Side-chain swaps in a minibinder against a bacterial plasmid maintenance system killer protein

The binder covered a surface of the plasmid maintenance system killer protein where a helix rich in charged side chains lay beside a more hydrophobic patch of helix and loop. All structures and binding effects described here were predicted by computation, and none was measured.

Target sequence: MGDKLHIKYRTKKLEKICTNANEAEKKLGKRMAEKLHHRIDEISAAPSVEIMLQFGIGRCHPLKGNRKSQYAVDLLHPYRLVFEKIGNEIQIANIIEIVNYHKKG

Starting binder, 86 residues: NEEHRRILRLLKALYRELRSHYDPDDSDLIIKINITKKLINAIEKGEISDELIPTIINILRIYFKDFKRRNPGKDLSEIQRILDAL

Predicted starting complex, target first:
Amino acid sequence: MGDKLHIKYRTKKLEKICTNANEAEKKLGKRMAEKLHHRIDEISAAPSVEIMLQFGIGRCHPLKGNRKSQYAVDLLHPYRLVFEKIGNEIQIANIIEIVNYHKKG
Amino acid sequence: NEEHRRILRLLKALYRELRSHYDPDDSDLIIKINITKKLINAIEKGEISDELIPTIINILRIYFKDFKRRNPGKDLSEIQRILDAL
């Protein structure tokens, strides 16, 4: 029996947006809301962040700097969804924020 | 074994559909194409443990759900039938 990542949300606002299609569409627009919920589905289906990294799900990658155990997956360019990995064998993906990423070009 | 054969059938059918919609500006689609191809190869070589099978199925259901939503007029009944049998 495979475990799945457990998803938590840093704020009630994030939880609403990530779990409610009408709220996400109002706040983010239809295309971004659909991408966000697709990413949440992918995170929910994975047994661990390590599997997300290995498979390249959503272009999952660790954040740079001194931020401990934080990872990003792509939303619509230039936005990313940031979550924190909590735990090792039983893992929680704690959704932290949606950020605007700018590539230096 | 029979479960591996069914998953391989699903992977190959989904890979064909994803490839047929190839768009060099859709990096997410490209990633999904590459993942399905790698999984096909790994299963054919016997390199996938049985413990990963439920994870692979869940990922493929999510890929198919997204593809279906993005292509509402396309006949995807073959893939749906394979998924329903899993």

The binder met this surface with its second and third helices. Each step made one or more swaps in the template, meaning the best design so far, and was judged against it.

1. Predicted binding after I62V was far stronger. In the binder's third helix, both isoleucine and valine rested against target Asp41 and Glu42. The shorter side chain may have fitted more comfortably against that helix, although the unchanged contacts did not explain so large a gain. Val62 entered the template.

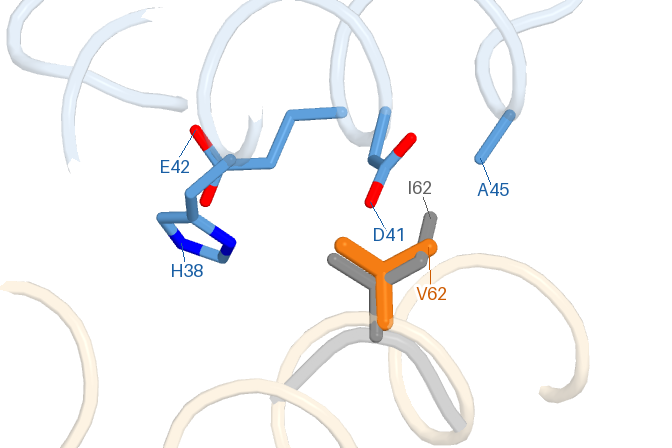
I62V, with the old side chain in gray, the new one in orange, and target His38, Asp41, Glu42 and Ala45 in blue. Here and below, any dashes link polar atoms that lie close in one sampled model; the text follows the consensus of the predictions, so the two can differ.

2. The K65R variant was predicted to lose affinity for the target. Both lysine and arginine formed a salt bridge from the third helix to target Asp41. The bulkier guanidinium group gained no new partner and perhaps suited the geometry less well. Lys65 stayed.

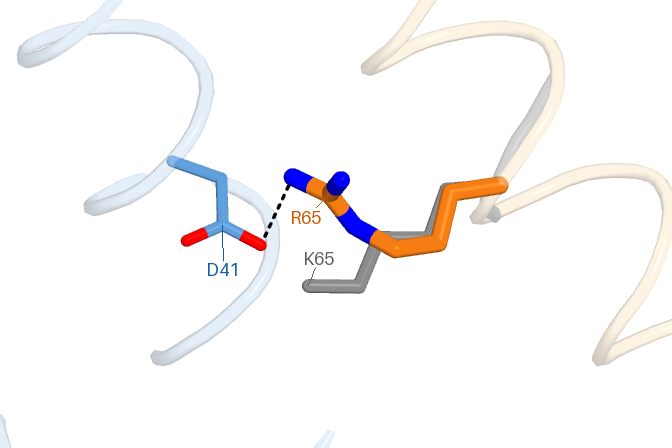
K65R beside target Asp41.

3. Once D66N was in the sequence, computed affinity was essentially unchanged. Asparagine lay against target His38 from the third helix, as aspartate had, while binder Lys32 came near the similarly charged target Arg39. Removing the negative charge offered no net benefit here, and the swap was set aside.

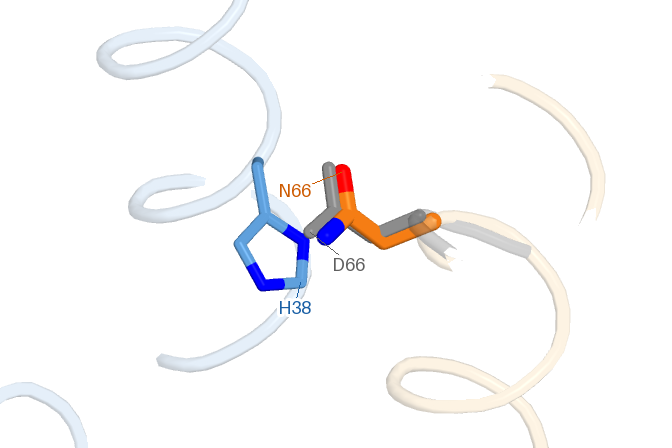
D66N beside target His38.

4. For A42K, the prediction in brief was likely no change. Neither alanine nor lysine made lasting contact with the target from this second-helix position, so the added charge had no evident partner. The template kept Ala42.

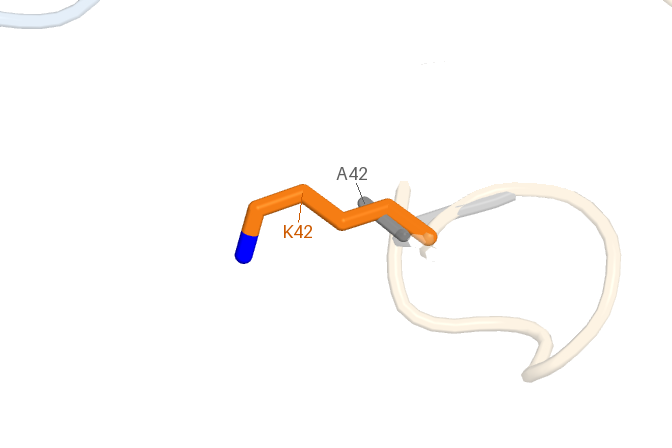
A42K, with no target residue near enough to draw.

5. In this model, Y63Q appeared to leave the binder far better at binding the target. Tyrosine in the third helix had only grazed target Glu42, whereas glutamine settled against it and formed a hydrogen bond, plausibly because its flexible amide could reach the carboxylate. The binder also shifted: its Ile31 met target Gly58, its Ile35 met target Ile57, and its Lys38 hydrogen-bonded to the backbone of target Gln54. Lost were the hydrogen bond from binder Lys32 to target His38, the contact of binder Ile59 with target Phe55, and the salt bridge of binder Lys65. Gln63 was carried forward.

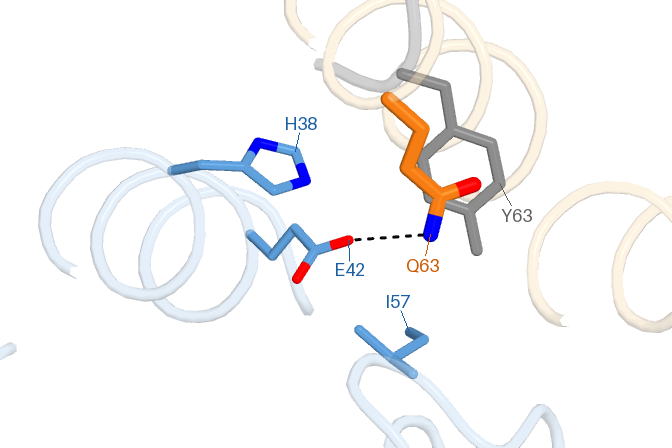
Y63Q among target His38, Glu42 and Ile57.

6. Modelled binding after Q63H was far weaker. Histidine kept the hydrogen bond to target Glu42 and also touched target His38, while binder Leu39 reached target Phe55. These contacts did not explain the loss, but the results for histidine and tyrosine together suggested that a rigid ring fitted poorly here. Gln63 remained.

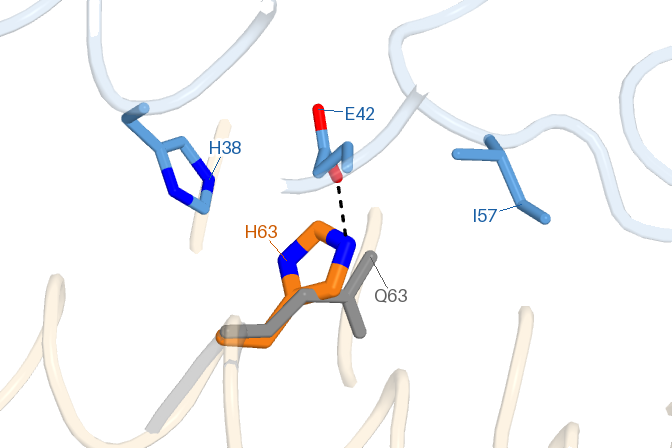
Q63H among target His38, Glu42 and Ile57.

7. The R19M variant was expected to keep roughly the affinity of the template. Neither the charged arginine nor the nonpolar methionine steadily engaged the target from the first helix, and the swap was not retained.

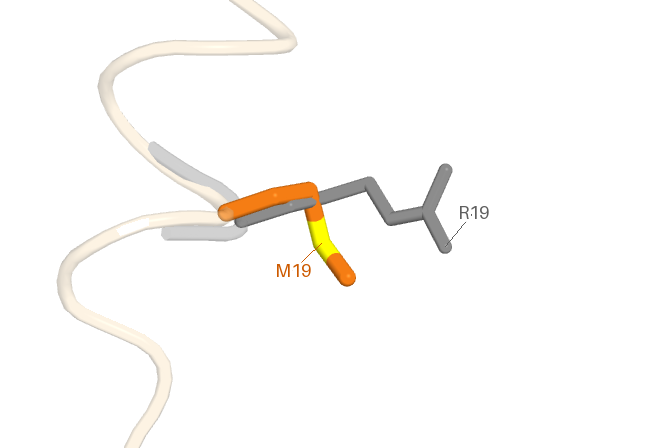
R19M, with no target residue close enough to show.

8. With D66N and R69K in the third helix, predicted affinity was lower. Binder Arg69 had lain along target Glu34 and formed a salt bridge with it, but the shorter lysine scarcely reached it. Binder Asn66 still touched target His38, while binder Val62 lost contact with target Glu42. Either swap could have contributed, and neither was kept.

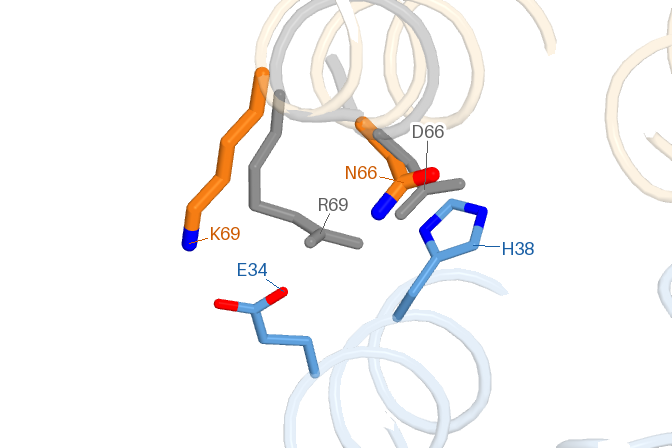
D66N and R69K with target Glu34 and His38.

9. For D66N alone, now in the template containing Gln63, the prediction was likely worse binding. Binder residue 66 stayed against target His38, which binder Gln63 now also touched, but binder Val62 again parted from target Glu42. That separation may have contributed to both this loss and the previous one. Asp66 stayed.

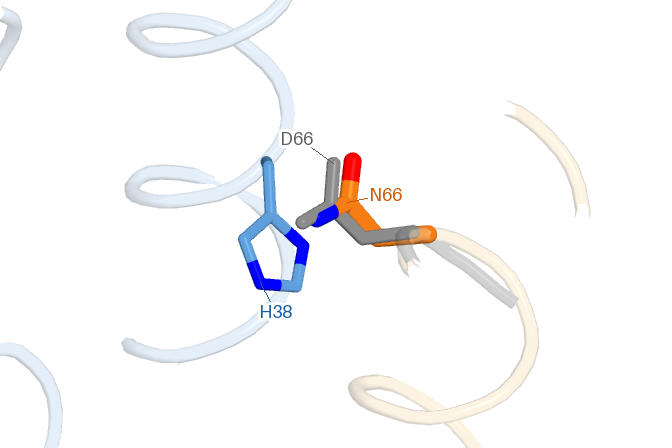
D66N next to target His38.

10. In the model, Q80E left the binder about as good at binding the target as before. This fourth-helix position had no persistent target contact as either an amide or an acid, and the template was unchanged.

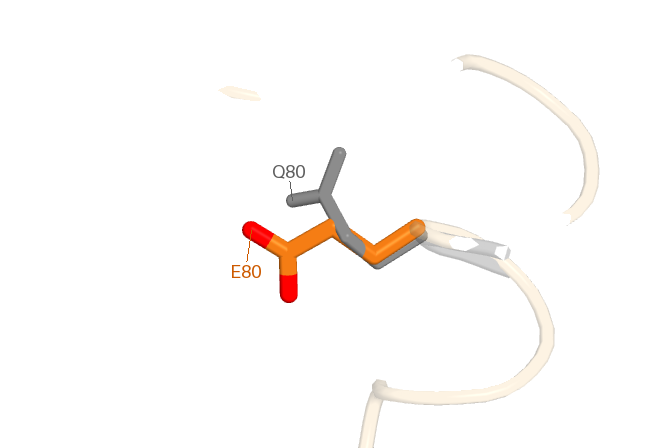
Q80E, with no target residue within drawing range.

11. Computed binding after K32F and D66N together was stronger. Binder Asn66 added a hydrogen bond to its contact with target His38, and binder Asp28 settled against target Lys35. Binder Gln63 lay less closely against target Glu42 but kept its hydrogen bond. In the second helix, neither Lys32 nor Phe32 steadily touched the target. Since D66N alone had worsened this same template, K32F seemed to help indirectly, perhaps by removing a positive charge that Asp66 had balanced, though it was never tested alone. Both swaps entered the template.

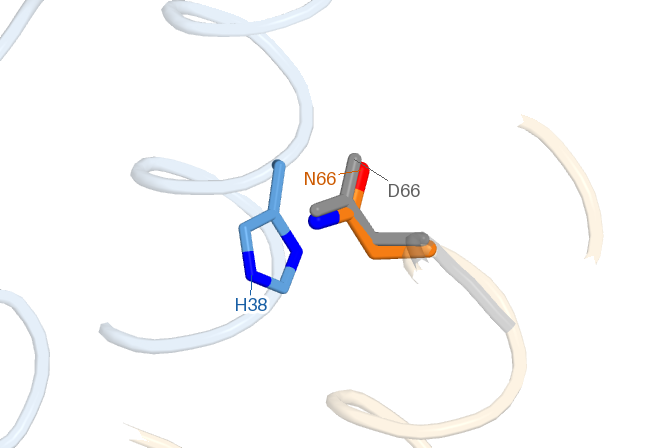
D66N shown with target His38.

12. The variant with K38Y and Q63H was predicted to lose a great deal of affinity. In the second helix, tyrosine leaned on target Phe55 as lysine had. Binder His63 again contacted target His38 and Glu42, and binder Asn66 lost its hydrogen bond to that His38. Step 6 made histidine the likelier cause, leaving the tyrosine's effect unresolved. Both swaps were dropped.

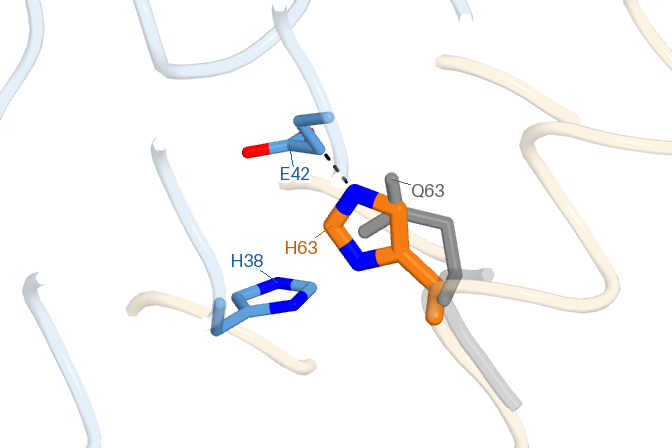
Q63H with target His38 and Glu42.

13. Once E51F and I59W were in the third helix, modelled affinity was far lower. Binder position 51 had no stable target contact before or after. Binder Ile59 had nestled among target Ala45, Ala46 and Ile57. Tryptophan gave up Ala45, spread onto target Pro47, Ile51 and Met52, and hydrogen-bonded to the backbone of target Glu42. The indole may have been too bulky for this site, but the paired swaps prevented firm attribution. Neither was kept.

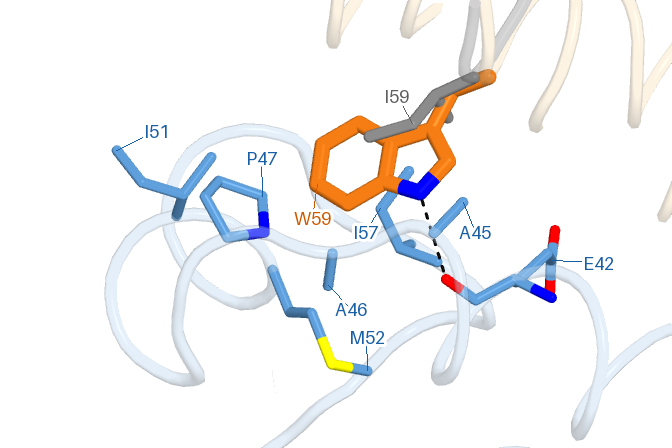
I59W among target Glu42, Ala45, Ala46, Pro47, Ile51, Met52 and Ile57.

14. For R69A, the computed verdict was likely no change. Alanine gave up the salt bridge to target Glu34, and binder Asn66 lost its hydrogen bond to target His38. A new hydrogen bond from binder Ser27 to target Lys35 may have compensated, or the lost interactions may have been worth little. The template kept Arg69.

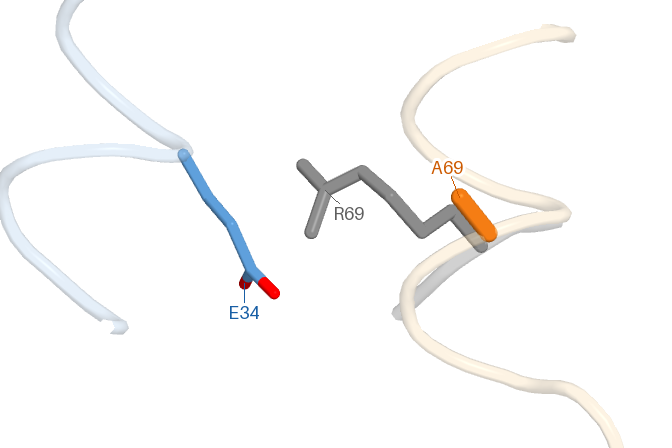
R69A near target Glu34.

15. In this model, I35V appeared to leave the binder no better or worse at binding. The smaller second-helix side chain still met target Phe55 but no longer reached target Ile57, suggesting that the latter contact was dispensable. Ile35 stayed.

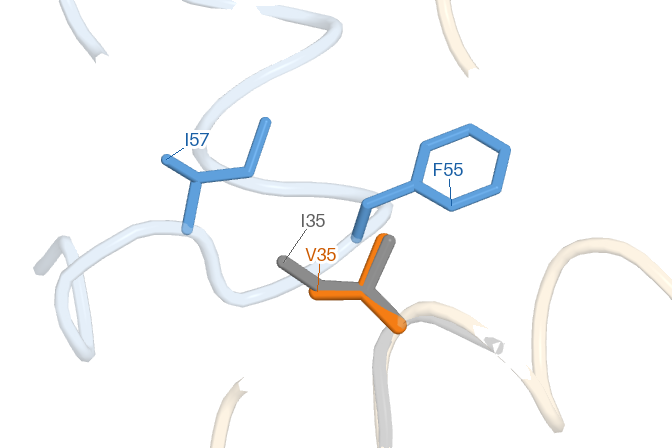
I35V with target Phe55 and Ile57.

16. Predicted binding after I31S was about the same. Isoleucine in the second helix had covered target Gly58 and Arg59, whereas the small, polar serine only brushed target Gly56. Binder Asp28 and Ile35 also eased away from target Lys35 and Ile57, respectively. These contacts apparently contributed little, and the swap was not adopted.

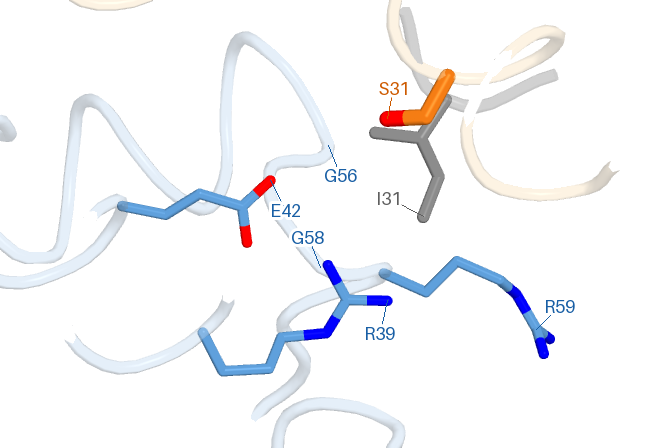
I31S near target Arg39, Glu42, Gly56, Gly58 and Arg59.

The best design overall carried K32F, I62V, Y63Q and D66N. It was predicted to bind far better than the starting binder, and its interface was modelled with confidence.

Final binder: NEEHRRILRLLKALYRELRSHYDPDDSDLIIFINITKKLINAIEKGEISDELIPTIINILRVQFKNFKRRNPGKDLSEIQRILDAL

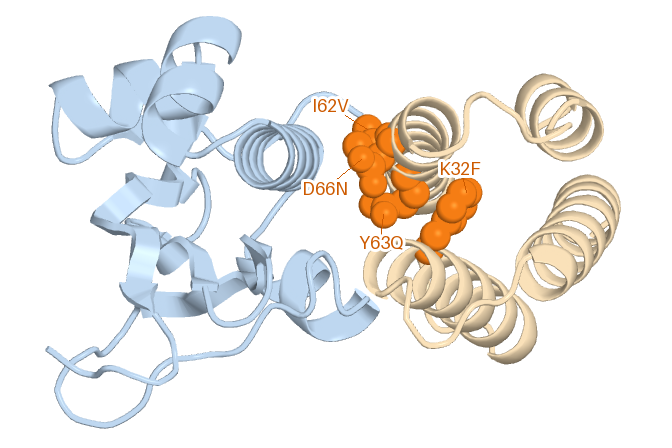
The final complex, with the target in pale blue, the binder in pale orange, and the side chains changed from the start as orange spheres.

The predictions favored a close fit of the binder's third helix against target His38, Asp41 and Glu42. The largest gains came from a compact valine at binder position 62 and a flexible, hydrogen-bonding glutamine at 63. Binder Asn66, facing target His38, was favored only alongside Phe32. On the hydrophobic patch, the favored design kept aliphatic side chains, with binder Ile59 against target Ala45, Ala46 and Ile57, and binder Ile35 and Ile56 against target Phe55. Binder Asp28 paired with target Lys35 and Arg39, although it was never varied.

Smaller side chains were tolerated individually at binder positions 31, 35 and 69, and swaps away from the interface at 19, 42 and 80 made little predicted difference. The predictions disfavored histidine or tyrosine at 63, arginine at 65 and, less certainly, tryptophan at 59. Overall, they favored modestly sized, well-placed side chains at the center of the interface over larger ones that touched more of the target.